Side-chain swaps in a minibinder against an Arcicella tetratricopeptide repeat protein

The target was a tetratricopeptide repeat-containing protein from Arcicella, or possibly one domain of it.

Target sequence: MKNISGKETALQISSIQLLGQLCKEDYEKAMAIYQTKIDFLDECLKVCELNDYQTIFEEKEKYLTLHFMLKNC

Starting binder sequence: MSKKEQRREVTFELGVLFMEYIPLISDAFEIASTPEGARLYFRVRAFHDEAFRQAEAALDRGDVEAARRVYERYSRILEELRREYERLAA

The two are predicted to dock like this:
């Protein structure tokens, strides 16, 4: 199971900010990708086994954070 | 520093902060079989959710100063929660 460090998170965020600077179409694609992943993980949470719940929840929280950052930068 | 630059800076800081809550949620989950561990787990999740909600509300209204106050408050809360985890996991 992977843990994301603050440094790795900062690198991911920097990459997303760079993508958001390229053009409006690329920004909208990235936002849609993150929302699609969030929606998929939400569906997984509805049907997952108890042992998988926390792992899926953590992954969803990561995409929620990435979506937040791209939306607000 | 311009308002736009301040917004980008605080958004970046908030994103890093929200990511830093996730490992603590995970750690607290591993000890949630005890009453103290379960209490901590739900407290960490609740603070994480509230910080996210307050940050979004502040940025939605363009209030960069409020967003910075959210960052500062919930950074301090995270430090306190991590210390509590360390006590329980010792």

All structures and binding effects described here were computed predictions, not measurements.

1. When L14K was introduced, the complex with the target was predicted to be far weaker. In the starting design, L14 on the binder's first helix lay against the ring of target F68. With lysine there, the binder could not be placed on the target with confidence. Leucine makes a good nonpolar partner for an aromatic ring, whereas a charged group is costly to shield from water, which probably explained the loss. The starting design remained the running best.

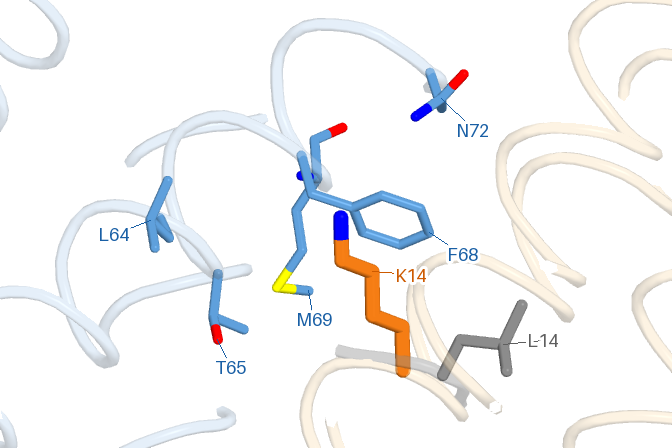
The L14K swap laid onto the earlier design's pose, with the old side chain in gray, the new one in orange, and target L64, T65, F68, M69 and N72 in blue. Throughout, dashed lines are the polar contacts of just the one model drawn; the text follows the consensus of the predictions, so the two can differ.

2. I22F yielded a binder that, compared to the running best, was expected to grip the target far less firmly. The binder's I22, on the first helix, had nestled against target E58, E61 and K62, whose charged tips sit on hydrocarbon stems. Phenylalanine kept E61 and K62 but lost E58. Elsewhere, binder I25, H48 and F52 parted from target F57, E61 and T65, respectively. Such scattered losses suggested that the ring was too bulky and pried the surfaces apart. The swap was dropped.

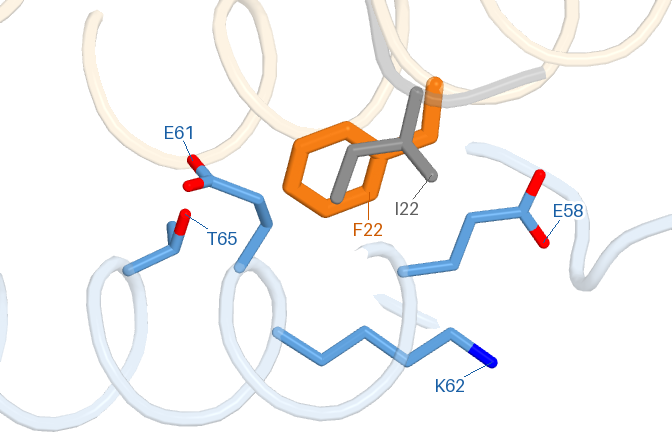
The I22F swap beside target E58, E61, K62 and T65.

3. The bottom line on S26K was that predicted binding stayed about the same. Serine at this first-helix position had formed a hydrogen bond with target E58. Lysine rested against that glutamate without forming a salt bridge, while binder R45 gained a hydrogen bond to target Y53. The gains may simply have offset the loss, and placing opposite charges side by side brought no clear benefit. The running best kept its serine.

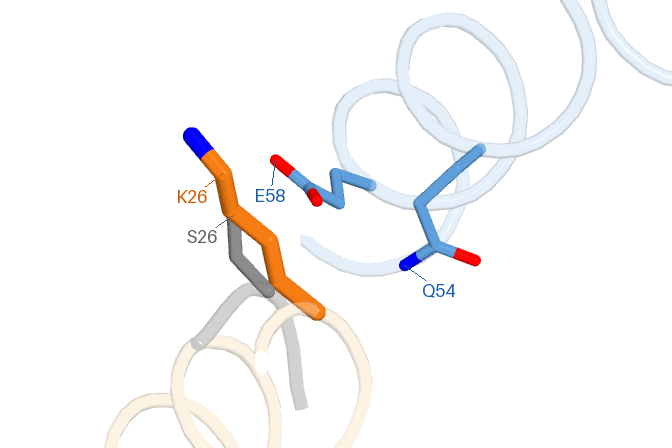
The S26K swap with target Q54 and E58.

4. All told, the R7Q+Y41T design was predicted to bind the target more weakly. On the binder's first helix, R7 had hydrogen-bonded to the backbone and side chain of target N72, and the shorter glutamine held only the backbone. On the second helix, Y41 had leaned on target Q54 and hydrogen-bonded to it, whereas threonine made no lasting contact. Among other changes, binder I25 left target F57 and binder S26 lost its bond to target E58. Shorter reach at either position could have been responsible, and neither swap was kept.

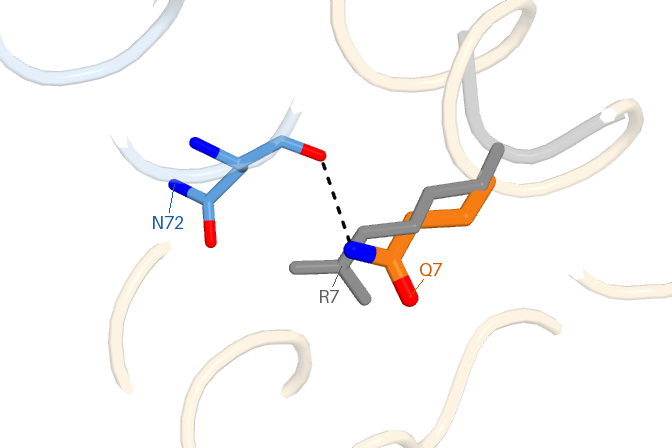
The R7Q swap next to target N72.

5. Bearing R7I+S26K, the binder was modelled as binding the target less strongly. Isoleucine has no side-chain group for hydrogen bonding, and it only grazed target N72 where arginine had bonded. Binder R8 also lost touch with target C73, and the salt bridge from binder D60 to target K71 disappeared. The lysine at binder position 26 behaved as before, lying against target E58. Since S26K alone had made little difference, R7I was the likely cause, pointing to the value of a long hydrogen-bond donor there. The pair was discarded.

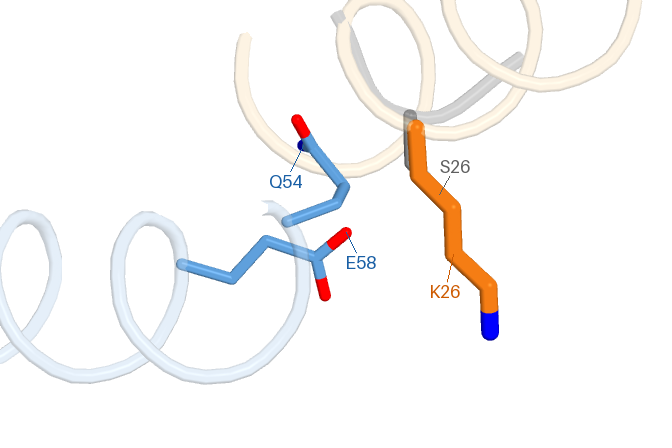
The S26K swap of this pair, shown with target Q54 and E58.

6. When S26E was introduced, the computed complex was weaker. The binder traded serine's hydrogen bond to target E58 for a glutamate pressed against that same acidic residue. Binder F12 also exchanged target A10 for Q17. Lysine had given up the same hydrogen bond without a clear penalty, so repulsion between neighboring negative charges seemed a better explanation than the missing bond alone. Serine stayed in place.

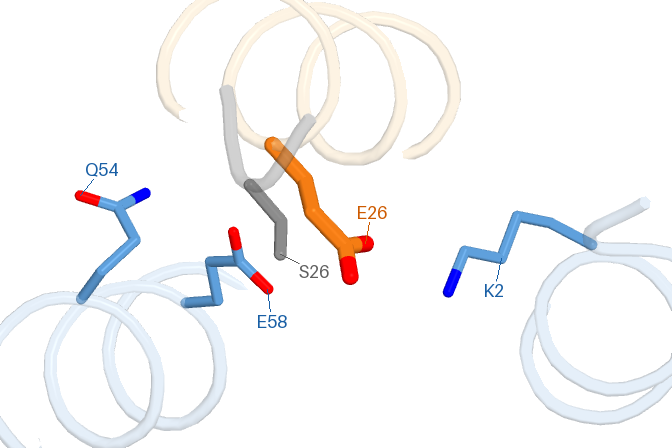
The S26E swap with target K2, Q54 and E58.

7. L14G yielded a binder predicted to grip the target much less firmly than the running best. Glycine removed the side chain that had met target F68, and no reliable bound arrangement emerged. Glycine also tends to loosen helices, so both packing and helix stability may have suffered. Together with L14K, this suggested that the position needed nonpolar bulk, which neither a charge nor a gap could replace. The leucine was retained.

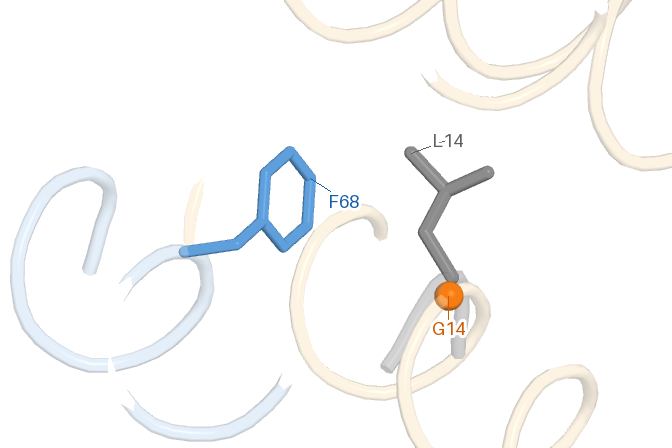
The L14G swap laid onto the earlier design's pose, beside target F68.

8. For H48N+A55F, the bottom line was much poorer predicted binding. Both positions lay on the binder's second helix, where H48 had touched target E61 and the small A55 had sat against target F68. The new complex was too uncertain for its contacts to be read. A phenyl ring may have crowded target F68, already surrounded by binder side chains, and asparagine may have been a poorer partner for target E61. Neither swap was tested alone, and both were set aside.

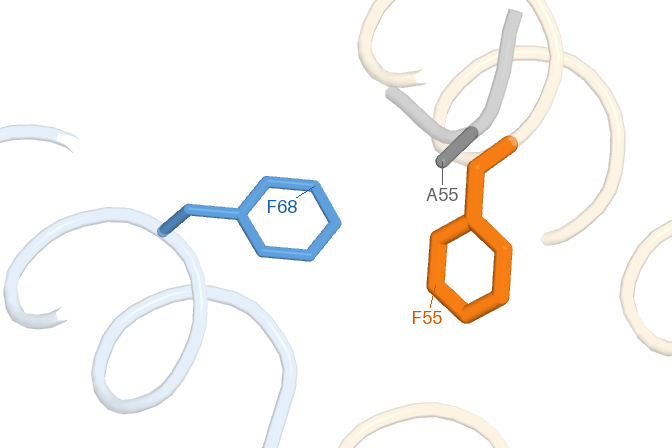
The A55F swap beside target F68.

9. All told, the G15P design was expected to bind the target far more weakly. The binder's G15, within the first helix, had only brushed target T65, F68 and M69, yet proline left the binder without a dependable placement. Proline lacks the backbone hydrogen that a helix uses for bonding and often introduces a kink. It probably distorted a helix that supplied much of the interface, so the light contacts of glycine understated the position's sensitivity. The swap was not kept.

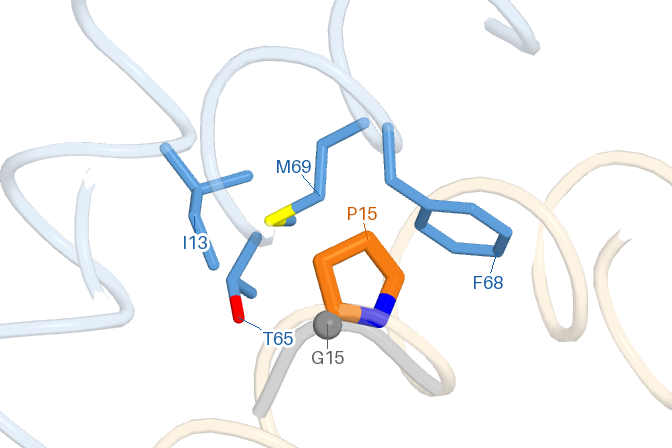
The G15P swap laid onto the earlier design's pose, with target I13, T65, F68 and M69.

10. Bearing F12L, the binder was predicted to bind the target more strongly. Phenylalanine at this first-helix position had rested on target A10 and I13. Leucine instead settled against target C73, which binder R8 and T11 already touched, and binder M19 lost its contact with target T9. The smaller, still nonpolar side chain may have let the binder sit more comfortably along the target's C-terminal stretch, although the contacts alone did not show why the trade paid off. This design became the running best, and F12L was carried forward.

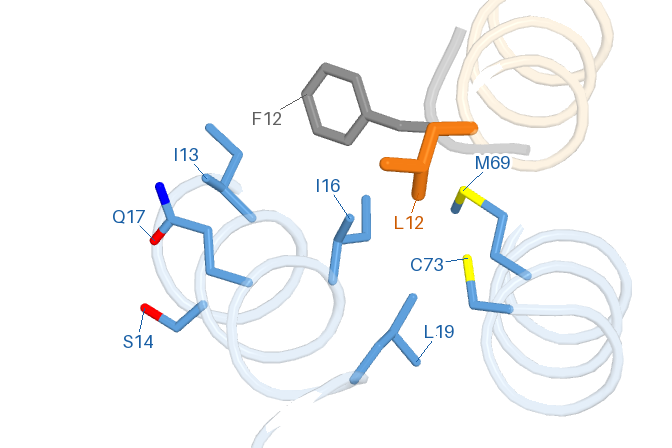
The F12L swap among target residues including I13, Q17, M69 and C73.

11. When G15W+S26H was introduced, the modelled complex was far weaker than with the new running best. Binder G15 had skimmed target T65, F68 and M69, and binder S26 had bonded to target E58, but the altered binder had no trustworthy position on the target. A glycine facing another protein can mark a spot with very little room, so a clash from tryptophan was plausible. A contribution from the histidine could not be excluded. Both swaps were dropped.

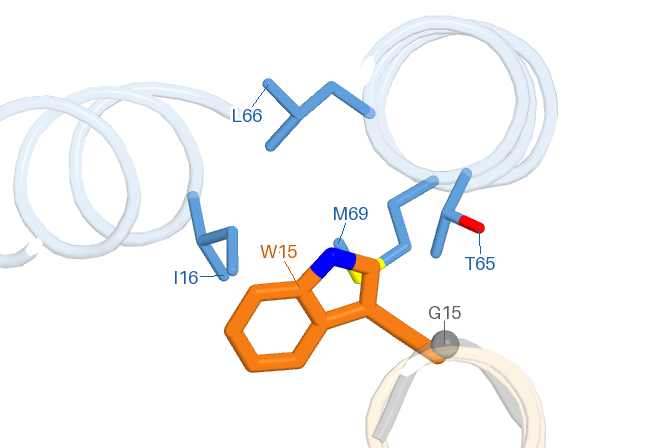
The G15W swap laid onto the earlier design's pose, with target I16, T65, L66 and M69.

12. F29L yielded a binder whose computed grip on the target was less firm than that of the running best. Leucine at this first-helix position still met target Q54, as phenylalanine had. Farther away, binder M19 regained target T9 and lost target L66. A flat ring may have covered the glutamine better than a smaller, branched side chain could. The same exchange that had helped at binder position 12 was thus unfavorable here, and F29 stayed.

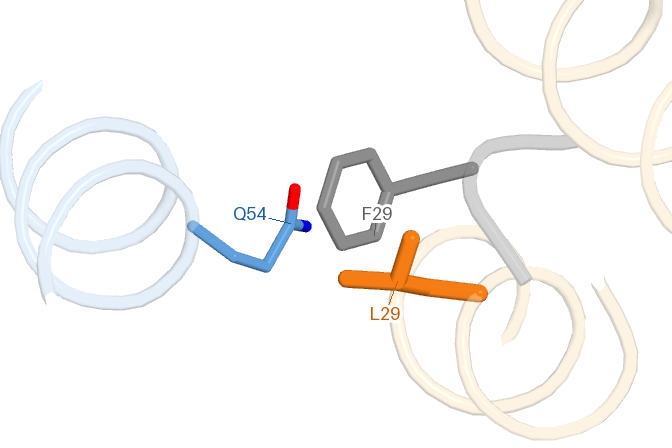
The F29L swap next to target Q54.

13. The bottom line on R45M was far poorer predicted binding. Methionine on the binder's second helix preserved arginine's contact with target F57, but the binder shifted on the target. Binder F18 came away from target T65 and binder I25 from target F57. Binder D49 also moved clear of the like-charged target E61, evidently without making up the loss. Arginine's length or charge may have helped to set the binder's orientation, though no lost salt bridge to the target accounted for it. The arginine was kept.

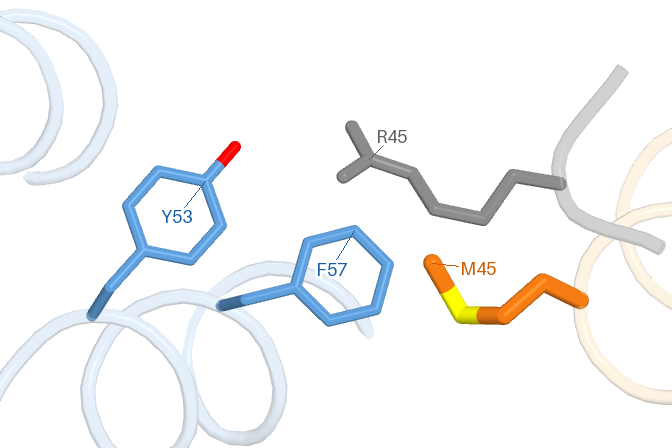
The R45M swap with target Y53 and F57.

14. All told, the M19F+H48K design was predicted to bind the target more strongly. On the binder's first helix, F19 met target K62, T65 and L66 just as methionine had, but with a broader and more rigid surface. On the second helix, K48 kept histidine's contact with target E61 and added a salt bridge to it, while binder F52 lost target T65. The positive charge may also have eased the repulsion between binder D49 and target E61. Better packing, charge pairing or both could have produced the gain, since the swaps came together. Both joined F12L in the running best.

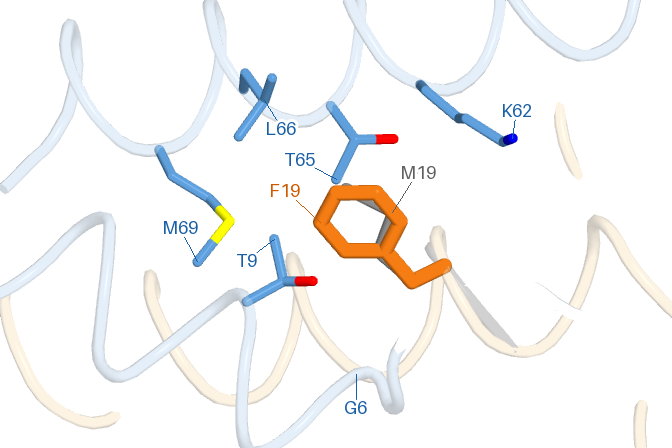
The M19F swap, with the old binder laid onto the new pose, near target residues including K62, T65 and L66.

15. Bearing F29W, the binder was expected to bind the target with roughly unchanged strength. Tryptophan lay against target Q54 as phenylalanine had, and its larger ring found no additional partner. Set beside F29L, this suggested that an aromatic face mattered at this position while extra size added little. The running best retained phenylalanine.

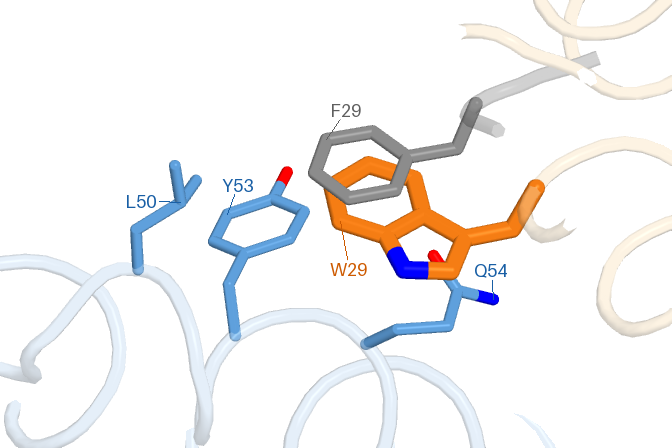
The F29W swap with target L50, Y53 and Q54.

16. When R82Q was introduced, the predicted complex was about as tight as before. R82, on the binder's third helix, had been near the similarly positive target K2, whereas the neutral glutamine had no consistent contact with the target. The repulsion was probably weak to begin with, as flexible charged groups at the edge of an interface can move apart and be screened by water. The swap was not carried forward.

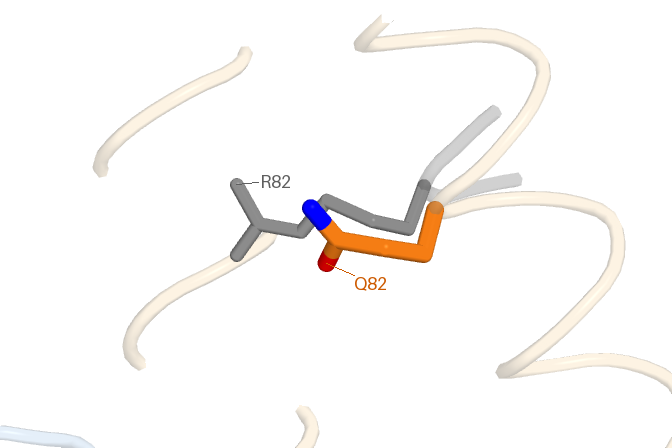
The R82Q swap, with no target residue near enough to be drawn.

17. F42G yielded a binder modelled to grip the target about as firmly as the running best. Neither residue at this second-helix position made a persistent contact with the target. Elsewhere, binder Y21 gained target E61, binder T11 and I25 lost target F68 and F57, respectively, and binder D49 drew away from target E61. These changes apparently mattered little or cancelled out, though that did not establish that glycine would be harmless to the binder's own fold. The swap was left out.

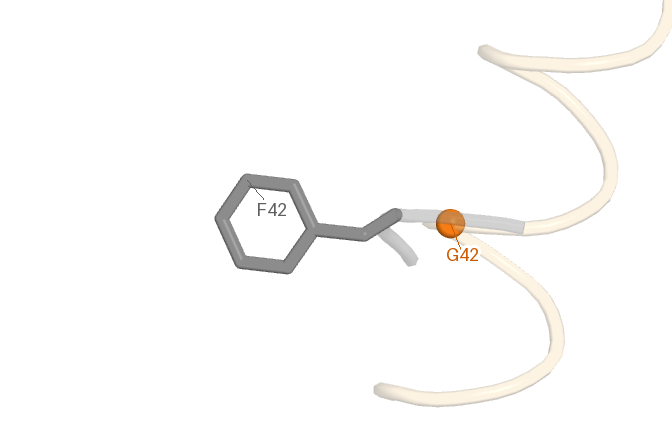
The F42G swap, with no target residue within drawing range.

The best design overall carried F12L+M19F+H48K. It was predicted to bind better than the starting design, and its interface was modelled with confidence.

Final binder sequence: MSKKEQRREVTLELGVLFFEYIPLISDAFEIASTPEGARLYFRVRAFKDEAFRQAEAALDRGDVEAARRVYERYSRILEELRREYERLAA

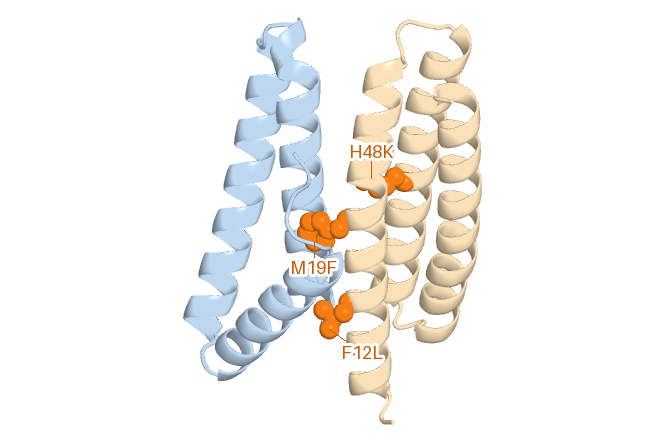
The whole final complex, with the target in pale blue, the binder in pale orange, and the side chains changed by F12L+M19F+H48K as orange spheres.

The predictions favored a binder whose first and second helices covered the target's helical surface from Q54 to N72. Target F68 was surrounded by binder T11, L14, F18, F52, A55, E56 and L59, with the clearest evidence for a nonpolar side chain at position 14. Elsewhere on the binder, they preferred leucine at 12 and isoleucine at 22 to phenylalanine, an aromatic ring at 29 against target Q54, and arginine at 45 against target F57. They also favored arginine at 7, hydrogen-bonded to target N72, and the combination of phenylalanine at 19 with a lysine at 48 that formed a salt bridge to target E61.

The predictions argued against lysine or glycine at binder position 14, proline at 15, methionine at 45, and a negative charge at 26 beside target E58. Large rings at binder positions 15 and 55 and the loss of binder Y41 also looked risky, though each was seen only alongside another swap. Binder positions 42 and 82 tolerated the swaps tried. Overall, the predictions favored intact helices, nonpolar side chains sized to the available space, and polar groups able to reach a complementary partner on the target.